Side-chain swaps in a minibinder against a TetR-like domain

The binder covers a mostly helical surface of the TetR-like C-terminal domain-containing protein from Traorella massiliensis, where hydrophobic side chains lie among polar and charged ones. It has 88 residues and two helices. All structures and effects on binding described here come from computational prediction, and none is measured.

Target sequence: MFYDFINKKCLNTDSPEEAFVYLLDSSVKNHELILKLMNSQKREQIEKLFVHATKTYLQALIENKVHDLSLNYSDVEVALNFYAFGISGLLLMYCQQKDLDTKILAKQICRFLPSQNQL

Starting design: SRRRDDDERRAREAARRLERRLRELVEQLKQLARVAEEALRDDEEDDGSGNDDDYKALWLIFFLPFYFVIYWPFYAGRRAWFYARRRD

Predicted starting complex, target first:
Amino acid sequence: MFYDFINKKCLNTDSPEEAFVYLLDSSVKNHELILKLMNSQKREQIEKLFVHATKTYLQALIENKVHDLSLNYSDVEVALNFYAFGISGLLLMYCQQKDLDTKILAKQICRFLPSQNQL
Amino acid sequence: SRRRDDDERRAREAARRLERRLRELVEQLKQLARVAEEALRDDEEDDGSGNDDDYKALWLIFFLPFYFVIYWPFYAGRRAWFYARRRD
């Protein structure tokens, strides 16, 4: 069921912007939880774990494209860190707020993340 | 045809690499949820009302959309890329 829901949603979604809206909406529903975590004694550990998870996702996405595109490994590693810190930081920073305009933020994020053909 | 067989083999290999990465990601998200639960317990003076199933539900709600965003672009992009190359 969980995998079926994700696969069905993936097949019906036409744009990365829509996917980011879903992510932001769900995160904002938990804004009190995020706020508590970012004010806790474990804030730094949570931030590092979130960045690490984001980087693992980006590695999975790029790993197959790096093989096809013959990209420089050192440049890819720097880009992975750049995007992992950026995406994670934006999510944790903005989703602490109940009244976040998720549609606007999703559009802004998508403008900074051009097509999947770039790192 | 040999070209079709090679494309199918490469797609299966890519799917196996993706599965390993997603398992790594799931374990990282489990660790993140565990640390988050500890942070919430440390801040509460009375955890007698706490229920471990409630924290697990919060974990799923909090990370479900993140998991969706990660999985969707890779899955959709890979399938489209594979069919486009195969078309010719």
């Amino acid at each position: 069921m969980f995998y079926d829901f994700i696969n069905k949603k993936c097949l019906n979604t036409d744009s990365p912007e829509e996917a980011f809206v879903y992510l932001l909406d769900s995160s904002v529903k938990n804004h009190e939880l995020i706020l508590k975590l970012m004010n806790s004694q474990k804030r730094e550990q949570i931030e590092k774990l979130f960045v690490h998870a984001t980087k693992t996702y980006l590695q999975a996405l790029i790993e197959n494209k790096v093989h096809d595109l013959s990209l420089n490994y050192s440049d890819v590693e720097v880009a992975l860190n750049f995007y992992a810190f950026g995406i994670s930081g934006l999510l944790l920073m903005y989703c602490q707020q109940k009244d976040l305009d998720t549609k606007i933020l999703a559009k802004q994020i998508c403008r900074f993340l051009p097509s999947q053909n770039q790192l | 045809s040999r070209r079709r067989d090679d494309d199918e083999r490469r797609a299966r290999e890519a799917a196996r690499r993706l599965e390993r990465r997603l398992r790594e990601l799931v374990e990282q998200l489990k660790q993140l949820a565990r640390v988050a639960e500890e942070a919430l317990r440390d801040d509460e003076e009375d955890d007698g009302s706490g229920n471990d199933d409630d924290y697990k539900a919060l974990w799923l709600i909090f990370f479900l959309p993140f998991y969706f965003v990660i999985y969707w672009p890779f899955y959709a992009g890979r399938r489209a890329w594979f069919y486009a190359r195969r078309r010719d």

Each round applies several swaps together to the running best, initially the starting design, so individual contributions can only be inferred. Residues belong to the binder unless marked as the target's.

Round 1 combines L40E, F62Q and F68K and heavily underperforms the start in silico. L40 originally rests against target L33, K36 and L37, while both phenylalanines only graze the target. The variant has no reliable placement, but putting charged glutamate beside target leucines is a plausible cost.

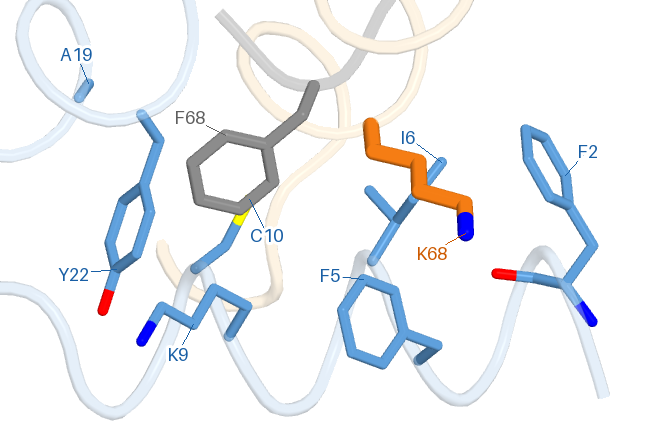
F68K near target I6, A19 and Y22, overlaid on the earlier pose, with the old side chain gray, the new one orange and target residues blue. The close-ups each come from a single predicted structure, whose polar contacts are dashed; the discussion ignores those that don't recur across predictions.

With E24G, L32I and F66L, round 2 underperforms in silico. The binder shifts, and I32 retains target L49 but loses I46 and F50. The smaller L66 loses target A53, and G24 gives up a faint touch on T56. Both hydrophobic replacements seem to fill this patch less well.

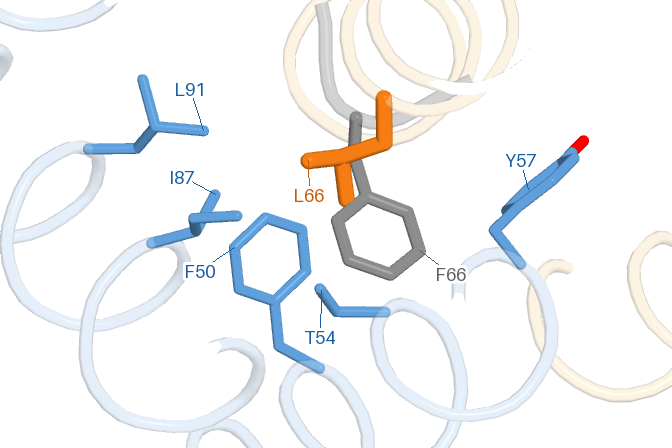
F66L near target F50, T54 and Y57, with the old binder overlaid on the new pose.

Round 3, comprising R21N, L64I, F68M and R78F, roughly matches the start in silico and is not kept. N21 loses the salt bridge to target E63, and position 64 stays out of contact. In a shifted pose, M68 reaches target I6 and F78 meets target I62 and L71, so new hydrophobic packing may offset the lost charge pair.

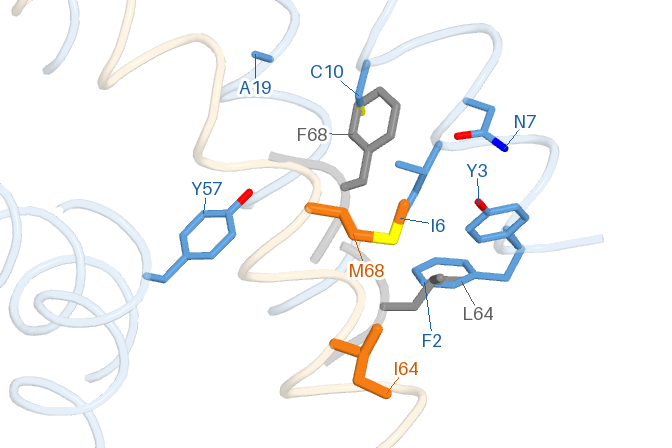
F68M and L64I with target F2, I6, C10 and A19.

In round 4, A14I, D43Q, I61L and L64D together outperform the start in silico and form the new running best. As the binder repositions, I14 turns a glancing contact with target N64 into packing, and Q43 hydrogen-bonds to the backbone of target K36, which aspartate only brushed. L61 adds target S27 and I34 to the existing N30 contact, while D64 just reaches target Y22. Longer reach at 14 and an amide donor at 43 may both help.

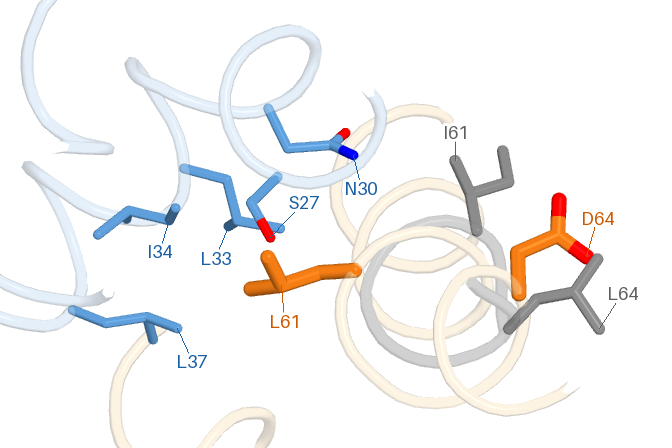
I61L and L64D with target S27, N30 and I34, the old binder overlaid on the new pose.

R17K, V35F and V69L make up round 5, which underperforms the running best in silico by a wide margin. Valine at 35 fits among target K42, Q45 and L49, whereas phenylalanine keeps only L49, suggesting that the ring is too bulky. K17 loosens from target E63, L69 retains target Y57, and the displaced binder loses the contact between F62 and target L37.

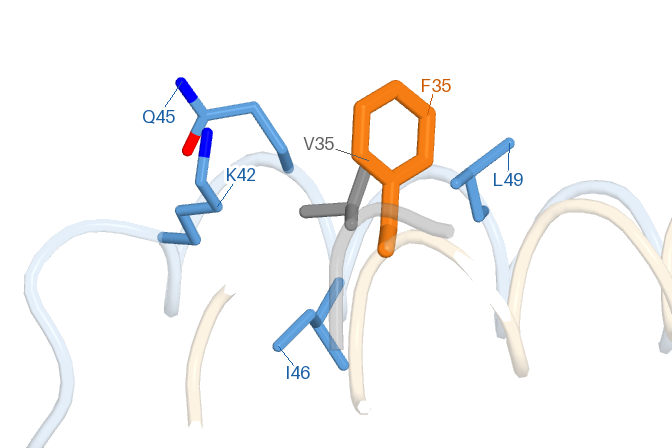
V35F beside target K42, Q45, I46 and L49.

Round 6 introduces L25S, Q43A and D54N and strongly underperforms in silico, leaving no dependable pose. L25 had covered target A53 and T56, a surface that small, polar serine probably fills poorly. Alanine cannot make Q43's side-chain hydrogen bond to target K36, and neutral asparagine cannot form D54's salt bridge with that lysine.

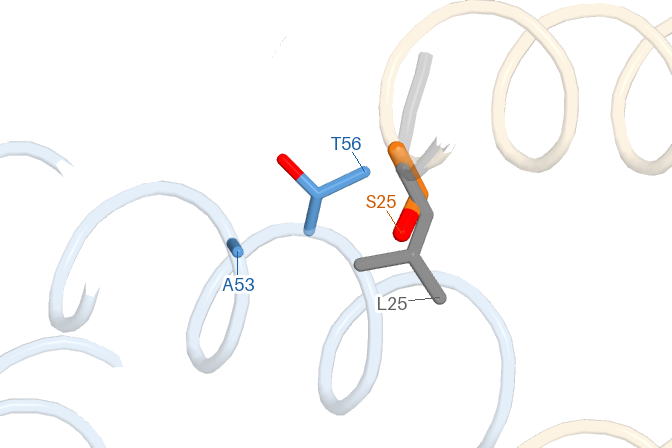
L25S beside target A53 and T56.

The round 7 variant, L29V, A39L and Q43L, also underperforms severely in silico, and its placement is uncertain. Leucine at 43 again removes the donor to the target K36 backbone. A39 lies against target K42, where a larger side chain may not fit, while L29 had only grazed target A53.

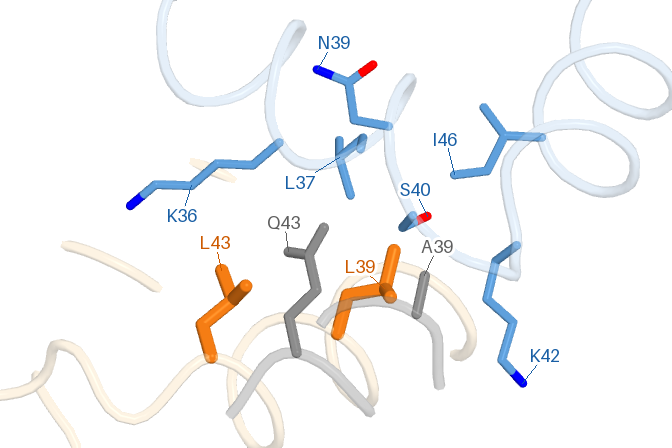
A39L and Q43L with target K36, L37, S40 and K42.

Round 8 tests L18D, E38I, L60V and V69S, which underperform in silico. D18 gives up leucine's packing on target A60 and E63, possibly repelled by the glutamate, and I38 forfeits the salt bridge to target K42. S69 still meets target Y57, and position 60 stays clear. The shifted pose brings some new packing but costs R21 its hydrogen bond to target Q59.

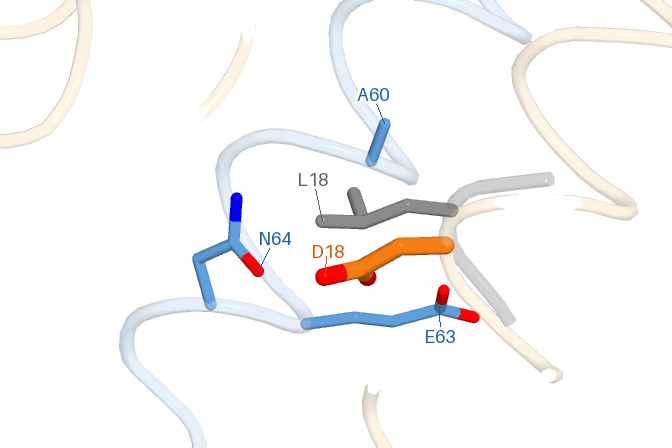
L18D near target A60, E63 and N64.

Carrying F63D, P65I and W72Q, round 9 outperforms the running best in silico and replaces it. I65 keeps proline's contact with target L23 but not S26, and positions 63 and 72 have no stable partner before or after. In the adjusted pose V69 gains target L23, while L61 and F62 lose target I34 and L37, respectively. These contacts do not explain the gain, though removing a proline may steady the second helix.

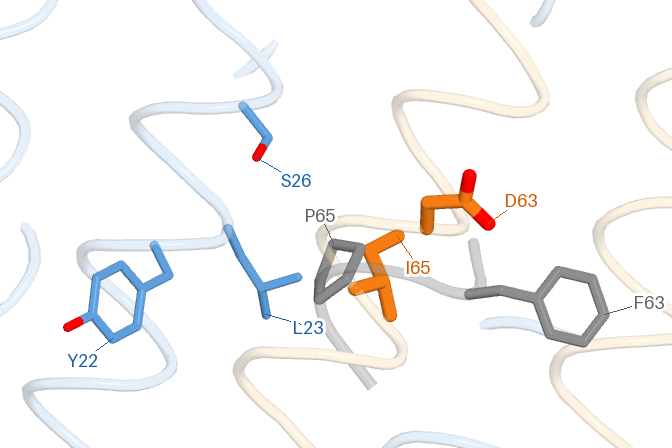
P65I and F63D with target Y22, L23 and S26.

In round 10, the set A11L, E24W, D64I and Y75K underperforms in silico. I64 gains packing on target L23 and S26, but I65 loses L23 as the binder moves, and L18 leaves target E63. W24 stays on target T56, L11 loses a faint touch on target Y3, and K75 skims target T13 and D14. The contacts are rearranged without revealing a clear cause.

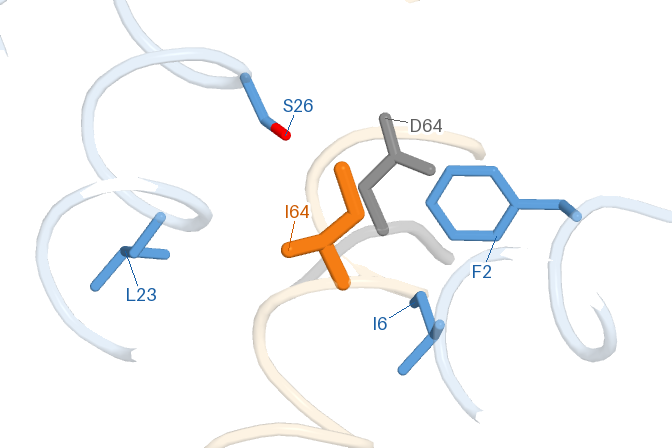
D64I with target L23 and S26.

Round 11 brings R17Y, E38Y and A57W and underperforms markedly in silico. The tyrosines lie against target E63 and K42, respectively. Where alanine hardly met the target, W57 packs against its S27, N30, I34 and F50 and hydrogen-bonds to its S26 backbone. However, the pose changes, and R21, D42 and D54 lose their salt bridges to target E63, K42 and K36. The added bulk may win local contacts at the expense of the wider fit.

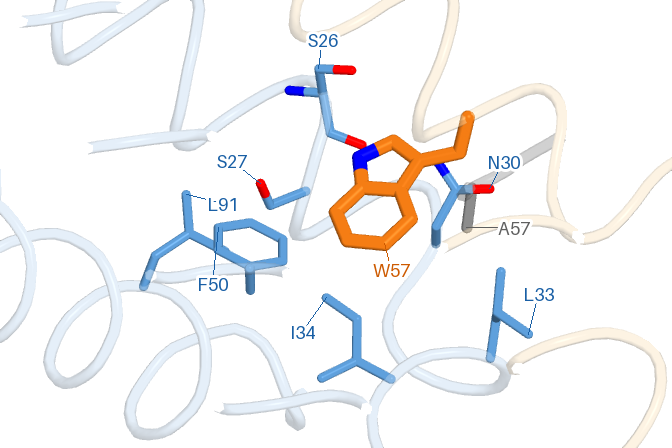
A57W among target S26, S27, N30, I34 and F50, with the old binder overlaid on the new pose.

A15E, L32Q and L40F, in round 12, underperform in silico by a large margin and yield no trustworthy pose. Glutamine places a polar amide where L32 met hydrophobic target I46, L49 and F50. Phenylalanine may crowd the site L40 occupied beside target L33 and L37, and glutamate adds size and charge where A15 touched target Y3.

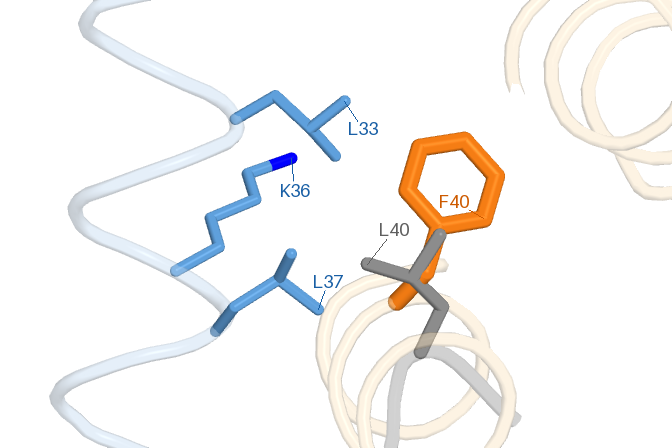
L40F near target L33, K36 and L37, overlaid on the earlier pose.

Round 13 joins R17K, P73I and R85A, outperforms in silico and becomes the running best. I73 packs against target A60, whereas proline only brushed target T13. K17 keeps target E63, and position 85 remains out of contact. With the shift, L22, D64 and F68 gain target F2, S26 and A19, respectively, while F68 leaves target Y22 and V69 leaves target L23. Since R17K also appeared in round 5, replacing the helix proline with a hydrophobic residue is a likelier explanation, though it is not isolated.

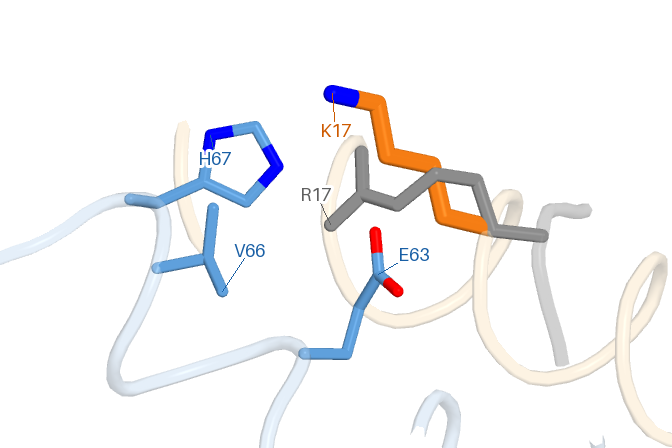
R17K beside target E63, V66 and H67.

For round 14, the swaps are R21Y, L25A and Y71V, and the variant underperforms in silico. Y21 packs on the target but loses arginine's hydrogen bond to its Q59 and salt bridge to its E63, although K17 now pairs with that glutamate. A25 loses target A53 and Y57 and scarcely reaches T56. V71 only skims a site where tyrosine covered target C10, T13, S15 and A19. Both smaller side chains probably leave gaps.

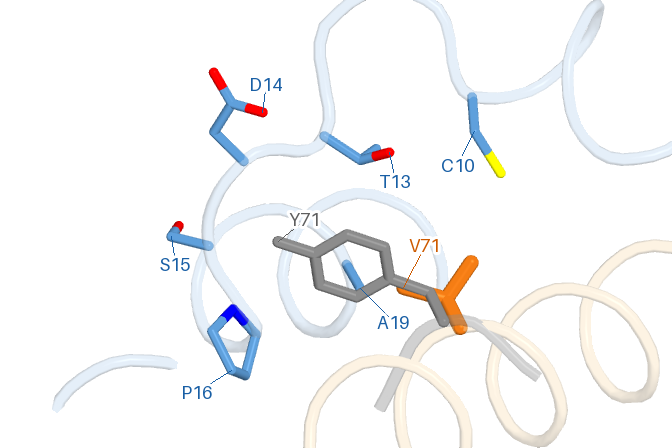
Y71V near target C10, T13, S15 and A19.

Round 15, with K17I, L18I, V35L and F68S, underperforms in silico. F68 by now lies against target A19, F20, L23 and Y57, and serine exchanges all of these for target Y22, a likely cost. I17 retains target E63, I18 loses target A60, and L35 trades target L49 for I46. The binder shifts, also separating L22, E24 and Q31 from their partners.

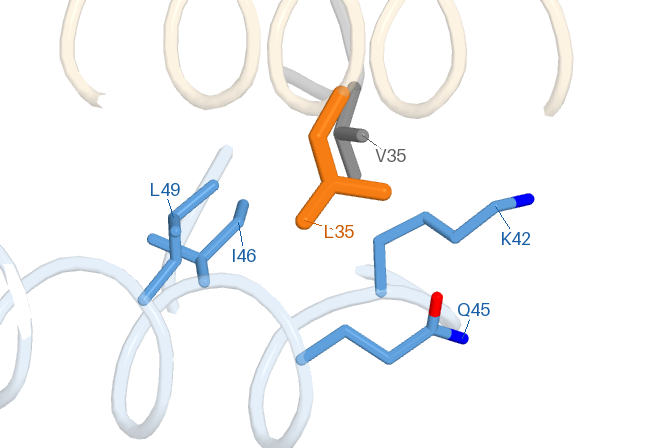
V35L among target K42, Q45, I46 and L49.

Round 16 applies R10D, V35R, F68Y and G77Y and underperforms sharply in silico, with no reliable pose. Aspartate reverses the charge that paired R10 with target D68, and R35 would bring a positive charge close to target K42. Y68 adds a hydroxyl to a largely hydrophobic site, and Y77 adds bulk where glycine grazed target L119. Any of these could contribute.

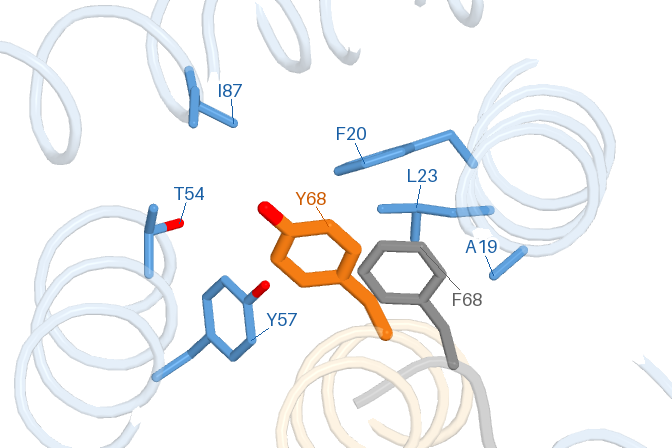
F68Y near target A19, F20, L23 and Y57.

The overall best is the round 13 design, which carries the swaps from rounds 4, 9 and 13. It far outperforms the start in silico, and its interface is predicted with confidence.

Final design: SRRRDDDERRAREIARKLERRLRELVEQLKQLARVAEEALRDQEEDDGSGNDDDYKALWLLFDDIFYFVIYQIFYAGRRAWFYAARRD

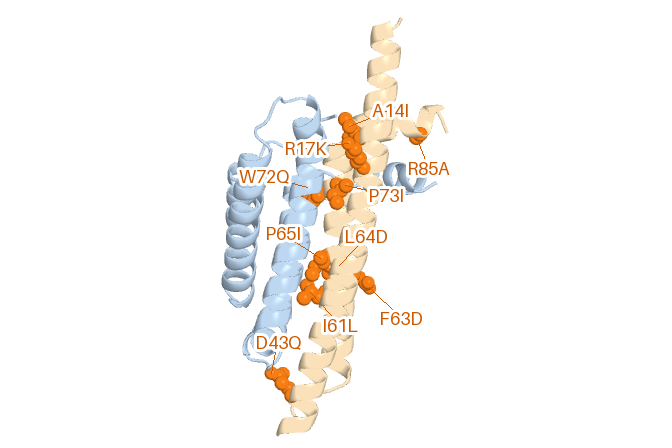
The final complex, with the target pale blue, the binder pale orange and side chains that differ from the start as orange spheres.

The predictions favor a closely fitted aliphatic face on the first helix: L18 against target A60, L25 against target A53 and Y57, L32 against target I46, L49 and F50, and L40 against target L33 and L37, with compact V35 and A39 beside target K42. Around it, they favor positive R10 and R21 opposite target D68 and E63, negative D42 and D54 opposite target K42 and K36, and an amide at 43 for the target K36 backbone.

On the second helix, the favored design places aromatic F68 by target F20 and L23 and Y71 by target C10 and A19, with isoleucine replacing proline at 65 and 73. Polar D64 hydrogen-bonds to target Y22 and S26, and Q72 to the target P16 backbone. Although no swap was tested alone, the predictions argue against polar or reshaped side chains at 32 and 40, smaller ones at 25 and 71, added bulk at 35, 39 and 57, and removing charge pairs without compensating packing.